The target is a pyridoxamine 5'-phosphate oxidase N-terminal domain-containing protein.

Target sequence: MPELAEAEARRRFTAARVARLATVDEAGRPHQVPVVCVTVSAEGTGAADRIVTAVDHKPKTTARLKRLRNIAAHPAVCLLADAYDEDWDHLWWVRADGEASVLTPGAADPAVRQAHARAVGLLCAKYPQYRDDPPAGPVIAVTVRRWSGWQARAEPSGRRTPCTPVVPETHEE

Starting nanobody sequence: EVQLVESGGGLVQTGDSLRLSCAASGSDIRFFEMAWFRQAPGKQRELVARVSVNGITYYADFAKVRFTISRDTAKQTVYLQMSSLRPEDTAVYYCAVDDLVELYWGQGTQVTVSS

Here is the predicted structure of the unmutated complex.
């Protein structure tokens, strides 16, 4: 099994534009939703990596409230990013396993409000879609405890690319 | 902003125990992951132990048996109990608060373990 090194799994996750956040409800049932997120690297400090993702405060959905309740009951979470390709030699996935906490914008503690504001700034920097309408709801902060990943084996170089259909030139000339 | 002041360092002998304290102010440490790091001369700063917002503890391999992190939210204090100290534990020990986005450091306390 070609496992990815933790540093490579982290690198691929960091570059991903969408991940899947898995949480567990009070009854132990899994729930999963797509999220956009930012990886905060602890390069050179020895600290754990972090992943931040916003919970949109606009018209609430049951799914948005459910993930917050799930994290309150069971803070263990994971996030998955992957690539599908019709050439299965190019398949991969990467996963962050960690512990989630919630930063609320209206928290009484000013340091929590500052942490929330910094996380929103990181999200706005990565996703231009947030710049005109920054996230105003809670932020889920995940402390990453383990990076894992897998990739399919690639064939050695020297194989020819399969033919693609040839489009005849038009007679417009 | 949270402020951290470490104390309890000093010169001790191999085999001794020592308890470091980190007094926090400006914020309630209940909401943050708290950690101890150390930096020996000429080496990079390394994690010793952390305690999560949910009270779960994590240790570096060298610390798992000999060191214990704990916190007292009423006193706003984080502790590192160190036992069976060795000369290689000689370092400046730093308390850190992790607001789940960034780390903030105290100024450190020196621990020196003599033969």
């Amino acid at each position: 099994m070609p496992e990815l090194a933790e540093a490579e799994a982290r690198r691929r996750f960091t570059a991903a534009r969408v991940a899947r956040l898995a949480t567990v409800d009070e009854a132990g049932r899994p729930h999963q939703v797509p999220v956009v997120c930012v990886t905060v690297s602890a390069e050179g400090t020895g600290a754990a990596d972090r992943i931040v993702t916003a919970v949109d405060h606009k018209p609430k959905t049951t799914a948005r409230l459910k993930r917050l309740r799930n994290i309150a009951a069971h803070p263990a979470v994971c996030l998955l990013a992957d690539a599908y390709d019709e050439d299965w030699d190019h398949l991969w996935w990467v996963r962050a396993d960690g512990e989630a906490s919630v930063l609320t914008p209206g928290a009484a503690d000013p340091a929590v409000r500052q942490a929330h504001a910094r996380a929103v700034g990181l999200l706005c920097a990565k996703y231009p879609q947030y710049r005109d309408d920054p996230p105003a709801g809670p932020v889920i902060a995940v402390t990453v405890r383990r990076w894992s990943g897998w990739q399919a084996r690639a064939e050695p170089s020297g194989r020819r690319t399969p033919c693609t259909p040839v489009v005849p030139e038009t007679h417009e000339e | 902003e949270v402020q951290l002041v470490e104390s309890g360092g000093g010169l001790v002998q191999t085999g001794d125990s020592l308890r470091l304290s980190c007094a926090a102010s400006g914020s309630d440490i209940r909401f943050f992951e708290m950690a101890w790091f150390r930096q020996a001369p000429g080496k990079q700063r390394e994690l010793v132990a952390r305690v999560s917002v949910n009270g779960i503890t994590y240790y570096a391999d060298f610390a798992k048996v000999r060191f214990t992190i704990s916190r007292d939210t009423a006193k706003q204090t984080v502790y590192l109990q160190m036992s069976s100290l060795r000369p290689e534990d000689t370092a400046v020990y730093y308390c850190a608060v992790d607001d789940l986005v960034e780390l903030y450091w105290g100024q450190g306390t020196q621990v020196t373990v003599s033969s």

All structures and effects here are computed rather than measured, and come from comparing predicted complexes.

## Round 1: S52A

S52A, in the binder's CDR2, is predicted to weaken binding sharply. The serine hydrogen-bonds to target E99, on a strand. Alanine lacks the hydroxyl, and the variant has no reliable docking arrangement, which suggests that this small polar contact helps position the loop. The starting design remains the template.

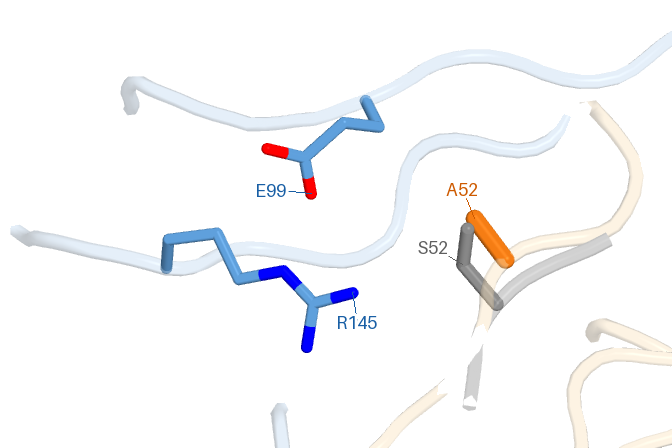
S52A beside target E99 and R145, with the old side chain gray, the new one orange and target residues blue. Each close-up shows one of several predicted models, with close polar atoms joined by dashes; only those that persist from model to model count as bonds in the text.

## Round 2: N54K and I56A

Together, N54K and I56A in CDR2 are expected to weaken binding greatly. Binder N54 rests against target P75 and E99 and hydrogen-bonds to E99, while I56 only grazes that glutamate. The variant cannot be placed with confidence. Position 54 has more to lose, but the pair does not separate the two effects.

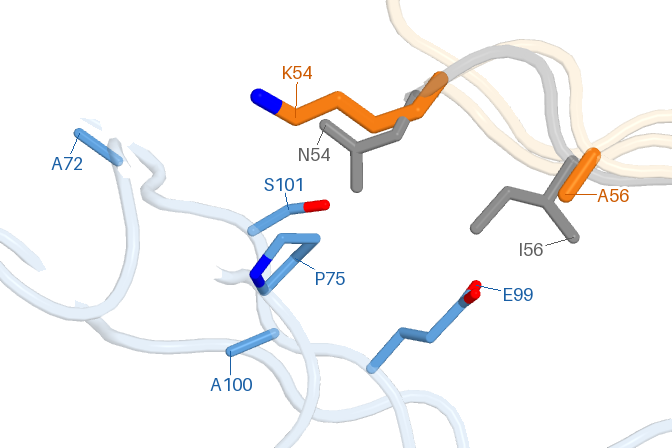
N54K and I56A near target P75, E99, A100 and S101.

## Round 3: N54G

With N54G in place, predicted binding is far weaker than for the template. Glycine removes the side chain that meets target P75 and E99, and no dependable complex emerges. Position 54 therefore matters by itself, perhaps through those contacts, perhaps also because glycine loosens the loop.

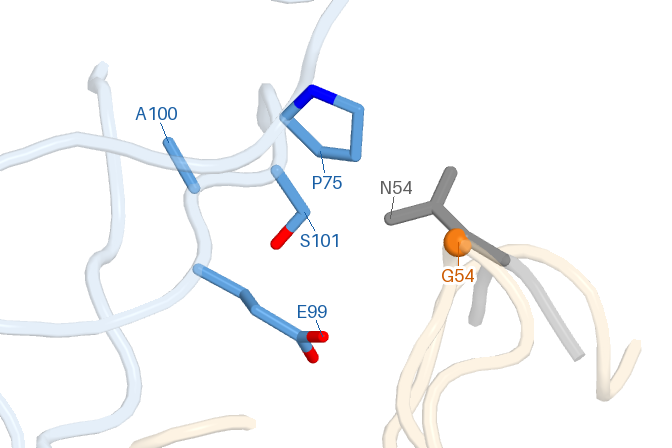
N54G with target P75, E99, A100 and S101.

## Round 4: D28Y and L103W

Should D28Y and L103W be made, recognition of the target is predicted to deteriorate. In CDR1, position 28 trades a backbone hydrogen bond to target D109 for packing against A111. In CDR3, W103 keeps the leucine's contact with target A47 and adds a hydrogen bond to the A48 backbone.

Elsewhere, binder S52 loses its bond to target E99, and binder N54 leaves target P75. These CDR2 losses may outweigh the gains, and neither mutation is kept.

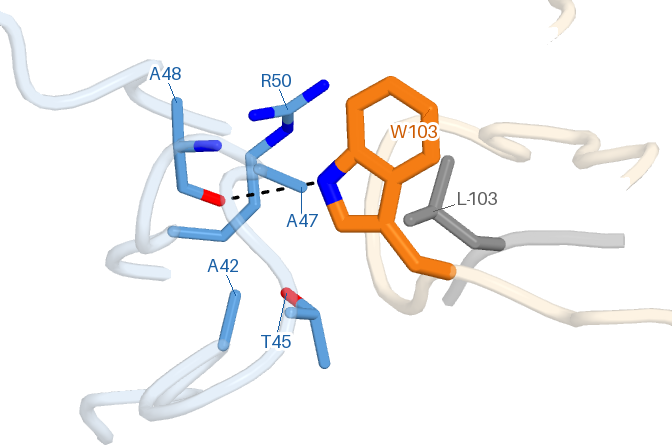
L103W near target T45, A47, A48 and R50.

## Round 5: D98W

The prediction is that D98W, in CDR3, weakens binding severely. Binder D98 forms a salt bridge with target R50. Tryptophan replaces that negative charge with a bulky ring, and either the lost charge or the added size could explain why no convincing binding mode is found.

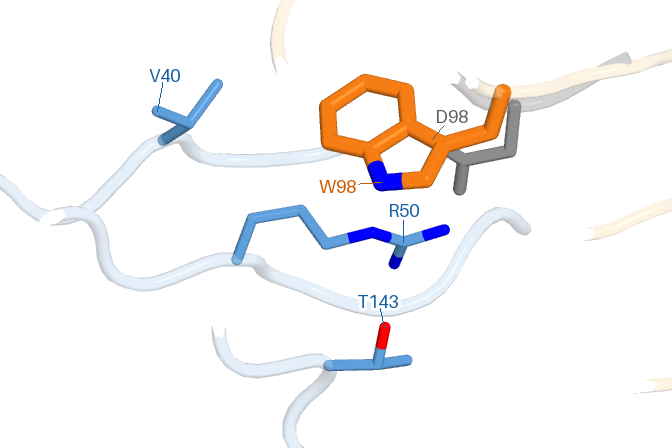
D98W laid onto the template's pose, with target V40, R50 and T143.

## Round 6: S27D

S27D, in CDR1, greatly weakens computed binding. The serine hydrogen-bonds to target D109, whereas the variant has no trustworthy placement. Aspartate would put a negative charge beside another, so repulsion is a reasonable inference.

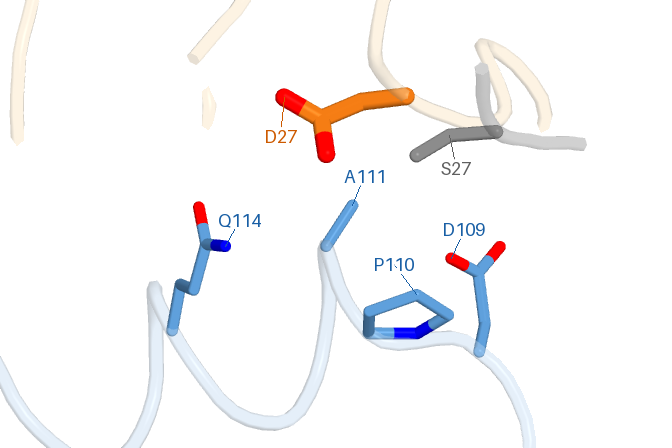
S27D beside target D109, P110, A111 and Q114.

## Round 7: S27D and R50T

S27D combined with R50T is expected to weaken binding sharply. Binder R50, in CDR2, touches target A48 and lies close to the like charge of target R145. Threonine could relieve that repulsion, yet the complex again cannot be modelled reliably. Because S27D is so damaging alone, this says little about R50T.

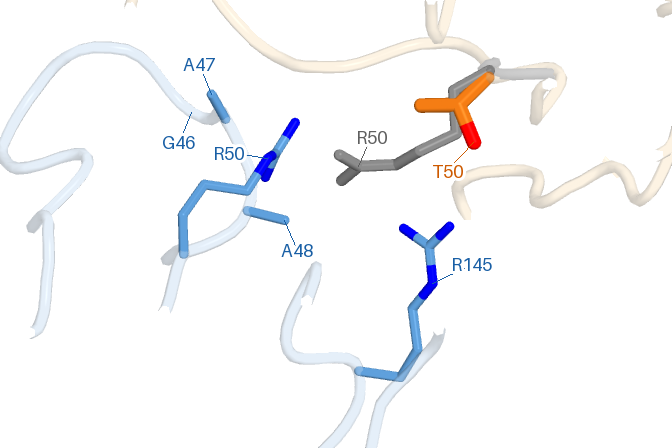
Binder R50T laid onto the template's pose, near target A47, A48, R50 and R145.

## Round 8: D98R and D99G

With D98R and D99G in CDR3, modelled binding is much weaker than for the template. The two aspartates form salt bridges with target R50 and R118, respectively. One charge is now reversed and the other removed, and the binder's position becomes uncertain. The loop probably no longer complements these arginines, though each mutation's share is unknown.

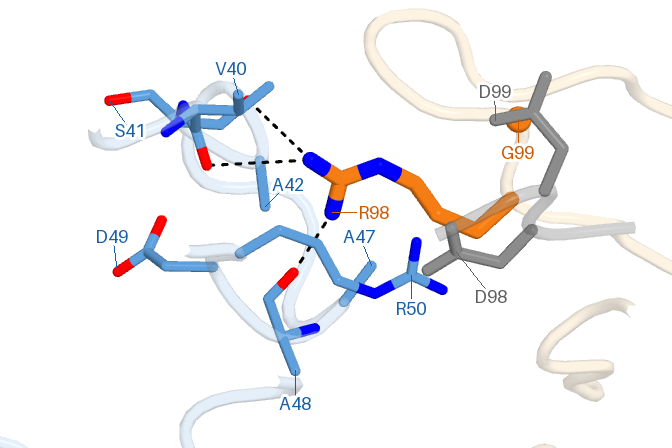
D98R and D99G near target V40, A42, D49 and R50.

## Round 9: S52F and D99S

If S52F and D99S are made, recognition is expected to deteriorate badly. Phenylalanine cannot reproduce the hydrogen bond from binder S52 to target E99, nor can serine replace the salt bridge from binder D99 to target R118. No credible complex results. Round 1 suggests that losing the hydroxyl at 52 could be enough.

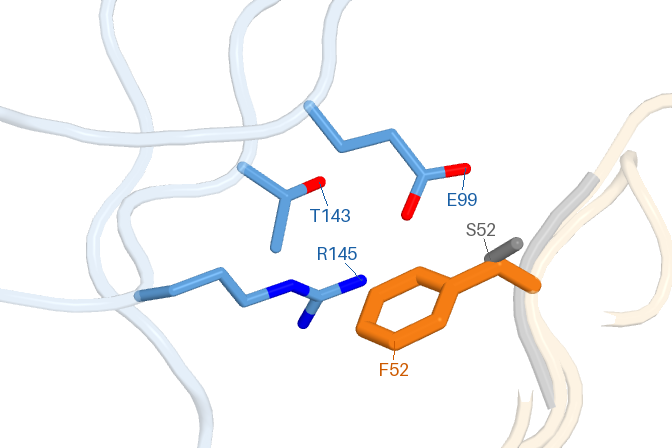
S52F laid onto the template's pose, with target E99, T143 and R145.

## Round 10: N54H and L103I

The prediction is that N54H with L103I strengthens binding. Binder H54 still lies against target P75 and E99, but exchanges the asparagine's bond to E99 for hydrogen bonds to target S101 and the A100 backbone. Binder I103 touches target A47 as leucine did, and binder E102 gains contact with target R118.

A ring that both packs and hydrogen-bonds plausibly suits this strand, although neither mutation is tested alone. Both enter the new template.

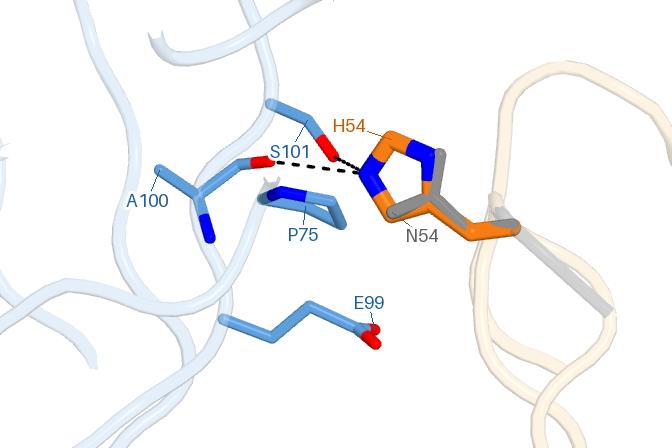
N54H with target P75, E99, A100 and S101.

## Round 11: D98V

D98V is predicted to weaken binding greatly. The salt bridge to target R50 gives way to a glancing contact, and binder L100 shifts from target A141 toward R50, V52 and A119. Since compact valine fares poorly just as tryptophan did, the missing charge is a likelier common cause than bulk. The template keeps D98.

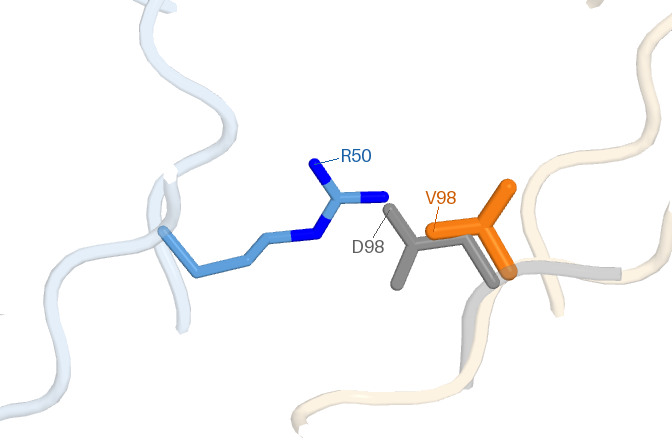
D98V beside target R50.

## Round 12: G55D and Y58H

G55D and Y58H, both in CDR2, are expected to improve binding. Position 55 has no consistent target contact before or after. H58 gives up the tyrosine's packing against target R145, and binder R50 now rests against that arginine instead. These contacts do not readily explain the gain. Both mutations are carried forward into the template.

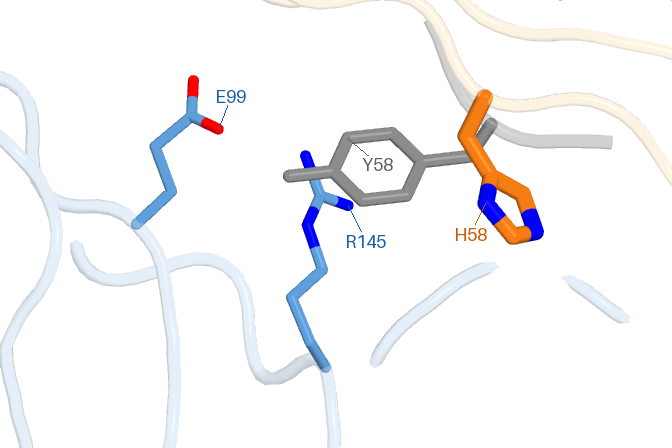
Y58H near target E99 and R145.

## Round 13: S27D

With S27D added to the updated template, predicted binding is far weaker. This time the contacts can be read: binder D27 touches target A111, but sits near the negative D109 without the serine's hydrogen bond. Binder F32 also loses contact with target V112. This supports the repulsion inferred in round 6, and S27 stays.

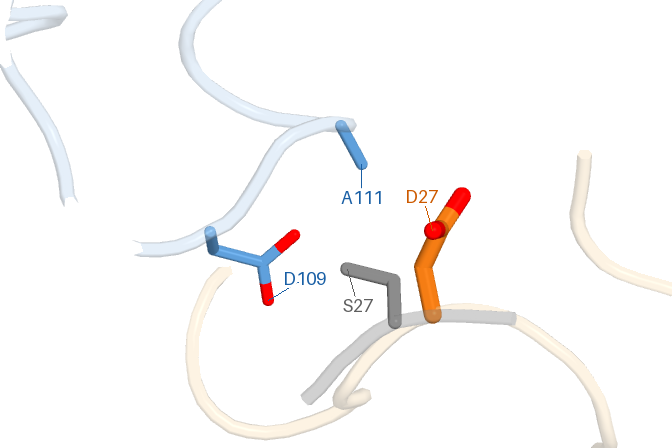
S27D with target D109 and A111.

## Round 14: S52I and H54Q

Should S52I and H54Q be introduced, recognition is predicted to fall off steeply. Isoleucine cannot hydrogen-bond to target E99, and glutamine replaces the ring that lies against target P75 and E99. The variant has no well-defined placement. That fits the other replacements of S52, but H54Q may contribute too.

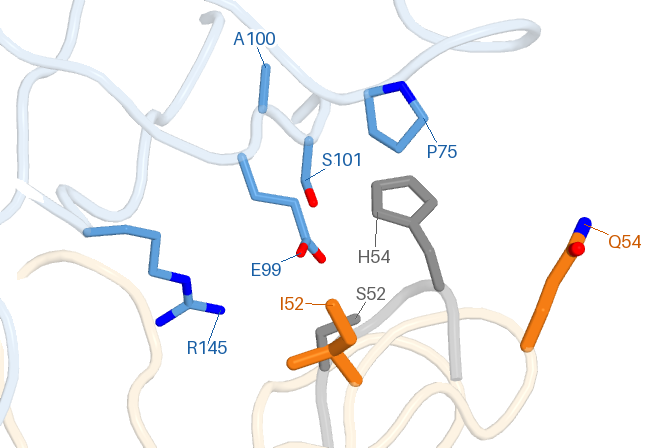
S52I and H54Q laid onto the template's pose, near target P75, E99, A100 and S101.

## Round 15: H54K

The expectation is that H54K weakens binding severely. Lysine merely brushes target A72 and P75, losing the histidine's bonds to A100 and S101. The bond from binder S52 to target E99 disappears as well. A positive charge near E99 looks attractive on paper, but a long, flexible side chain apparently fits less well than asparagine or histidine. H54 stays.

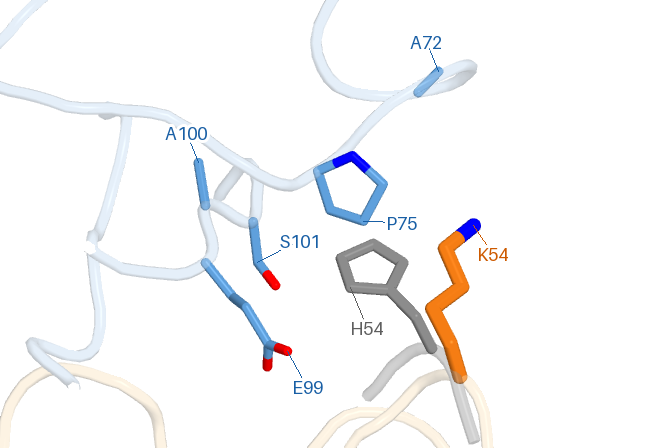
H54K among target A72, P75, E99, A100 and S101.

## Round 16: L100F

L100F, in CDR3, improves predicted binding. In the template, the leucine contacts target A141; phenylalanine keeps that contact and also reaches target S101 and L103. Binder V101 moves from target A115 to R118 and A119, while binder D99 loses its salt bridge to R118. Broader coverage of the strand surface by the aromatic ring seems to outweigh that loss, and the mutation is kept.

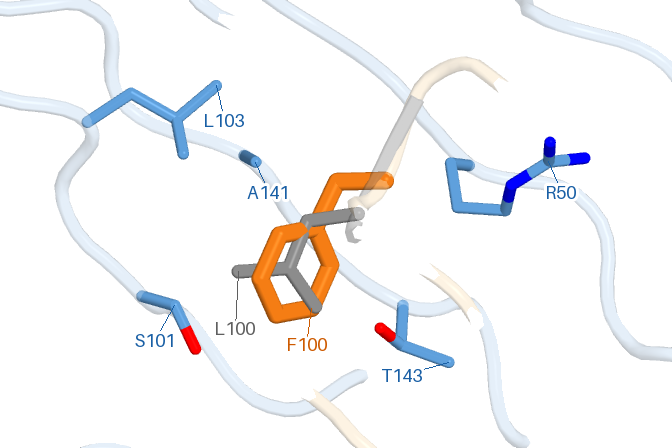
L100F with target R50, S101, L103, A141 and T143.

## The resulting design

The best design carries N54H, G55D, Y58H, L100F and L103I. It is predicted to bind far better than the starting nanobody, with a confidently modelled interface.

Final sequence: EVQLVESGGGLVQTGDSLRLSCAASGSDIRFFEMAWFRQAPGKQRELVARVSVHDITHYADFAKVRFTISRDTAKQTVYLQMSSLRPEDTAVYYCAVDDFVEIYWGQGTQVTVSS

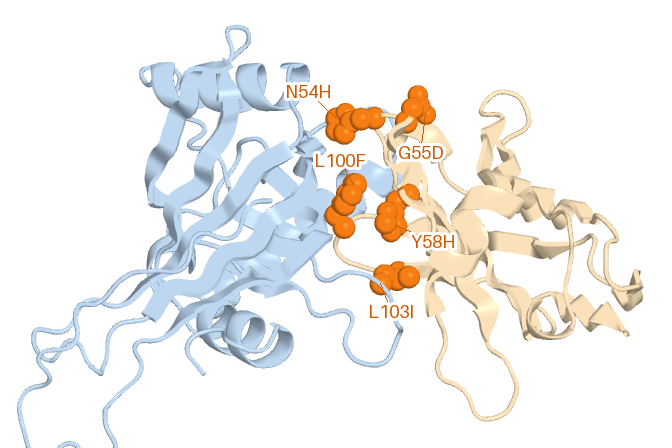
The whole final complex, with the target pale blue, the binder pale orange and side chains that differ from the start as orange spheres.

## What this target wants

The predictions favor a polar anchor in each binder loop: serine at 27 to hydrogen-bond with target D109, serine at 52 to do the same with target E99, and aspartate at 98 to pair with target R50. At binder position 54 they favor a compact side chain that packs against target P75 and hydrogen-bonds to the nearby strand, as histidine does. At 100, they prefer phenylalanine to leucine over target S101, L103 and A141, even at the cost of the binder's D99 salt bridge.

Binder H54 with I103, and D55 with H58, are supported only as pairs. Binder F31 and F32 cover target V112, and binder E33 pairs with target R145, but these positions are untested.

The predictions argue against an acid at binder position 27, a nonpolar residue at 52, glycine or lysine at 54, and loss of the negative charge at 98. They also caution against extra packing that comes at the expense of CDR2's contacts around target E99.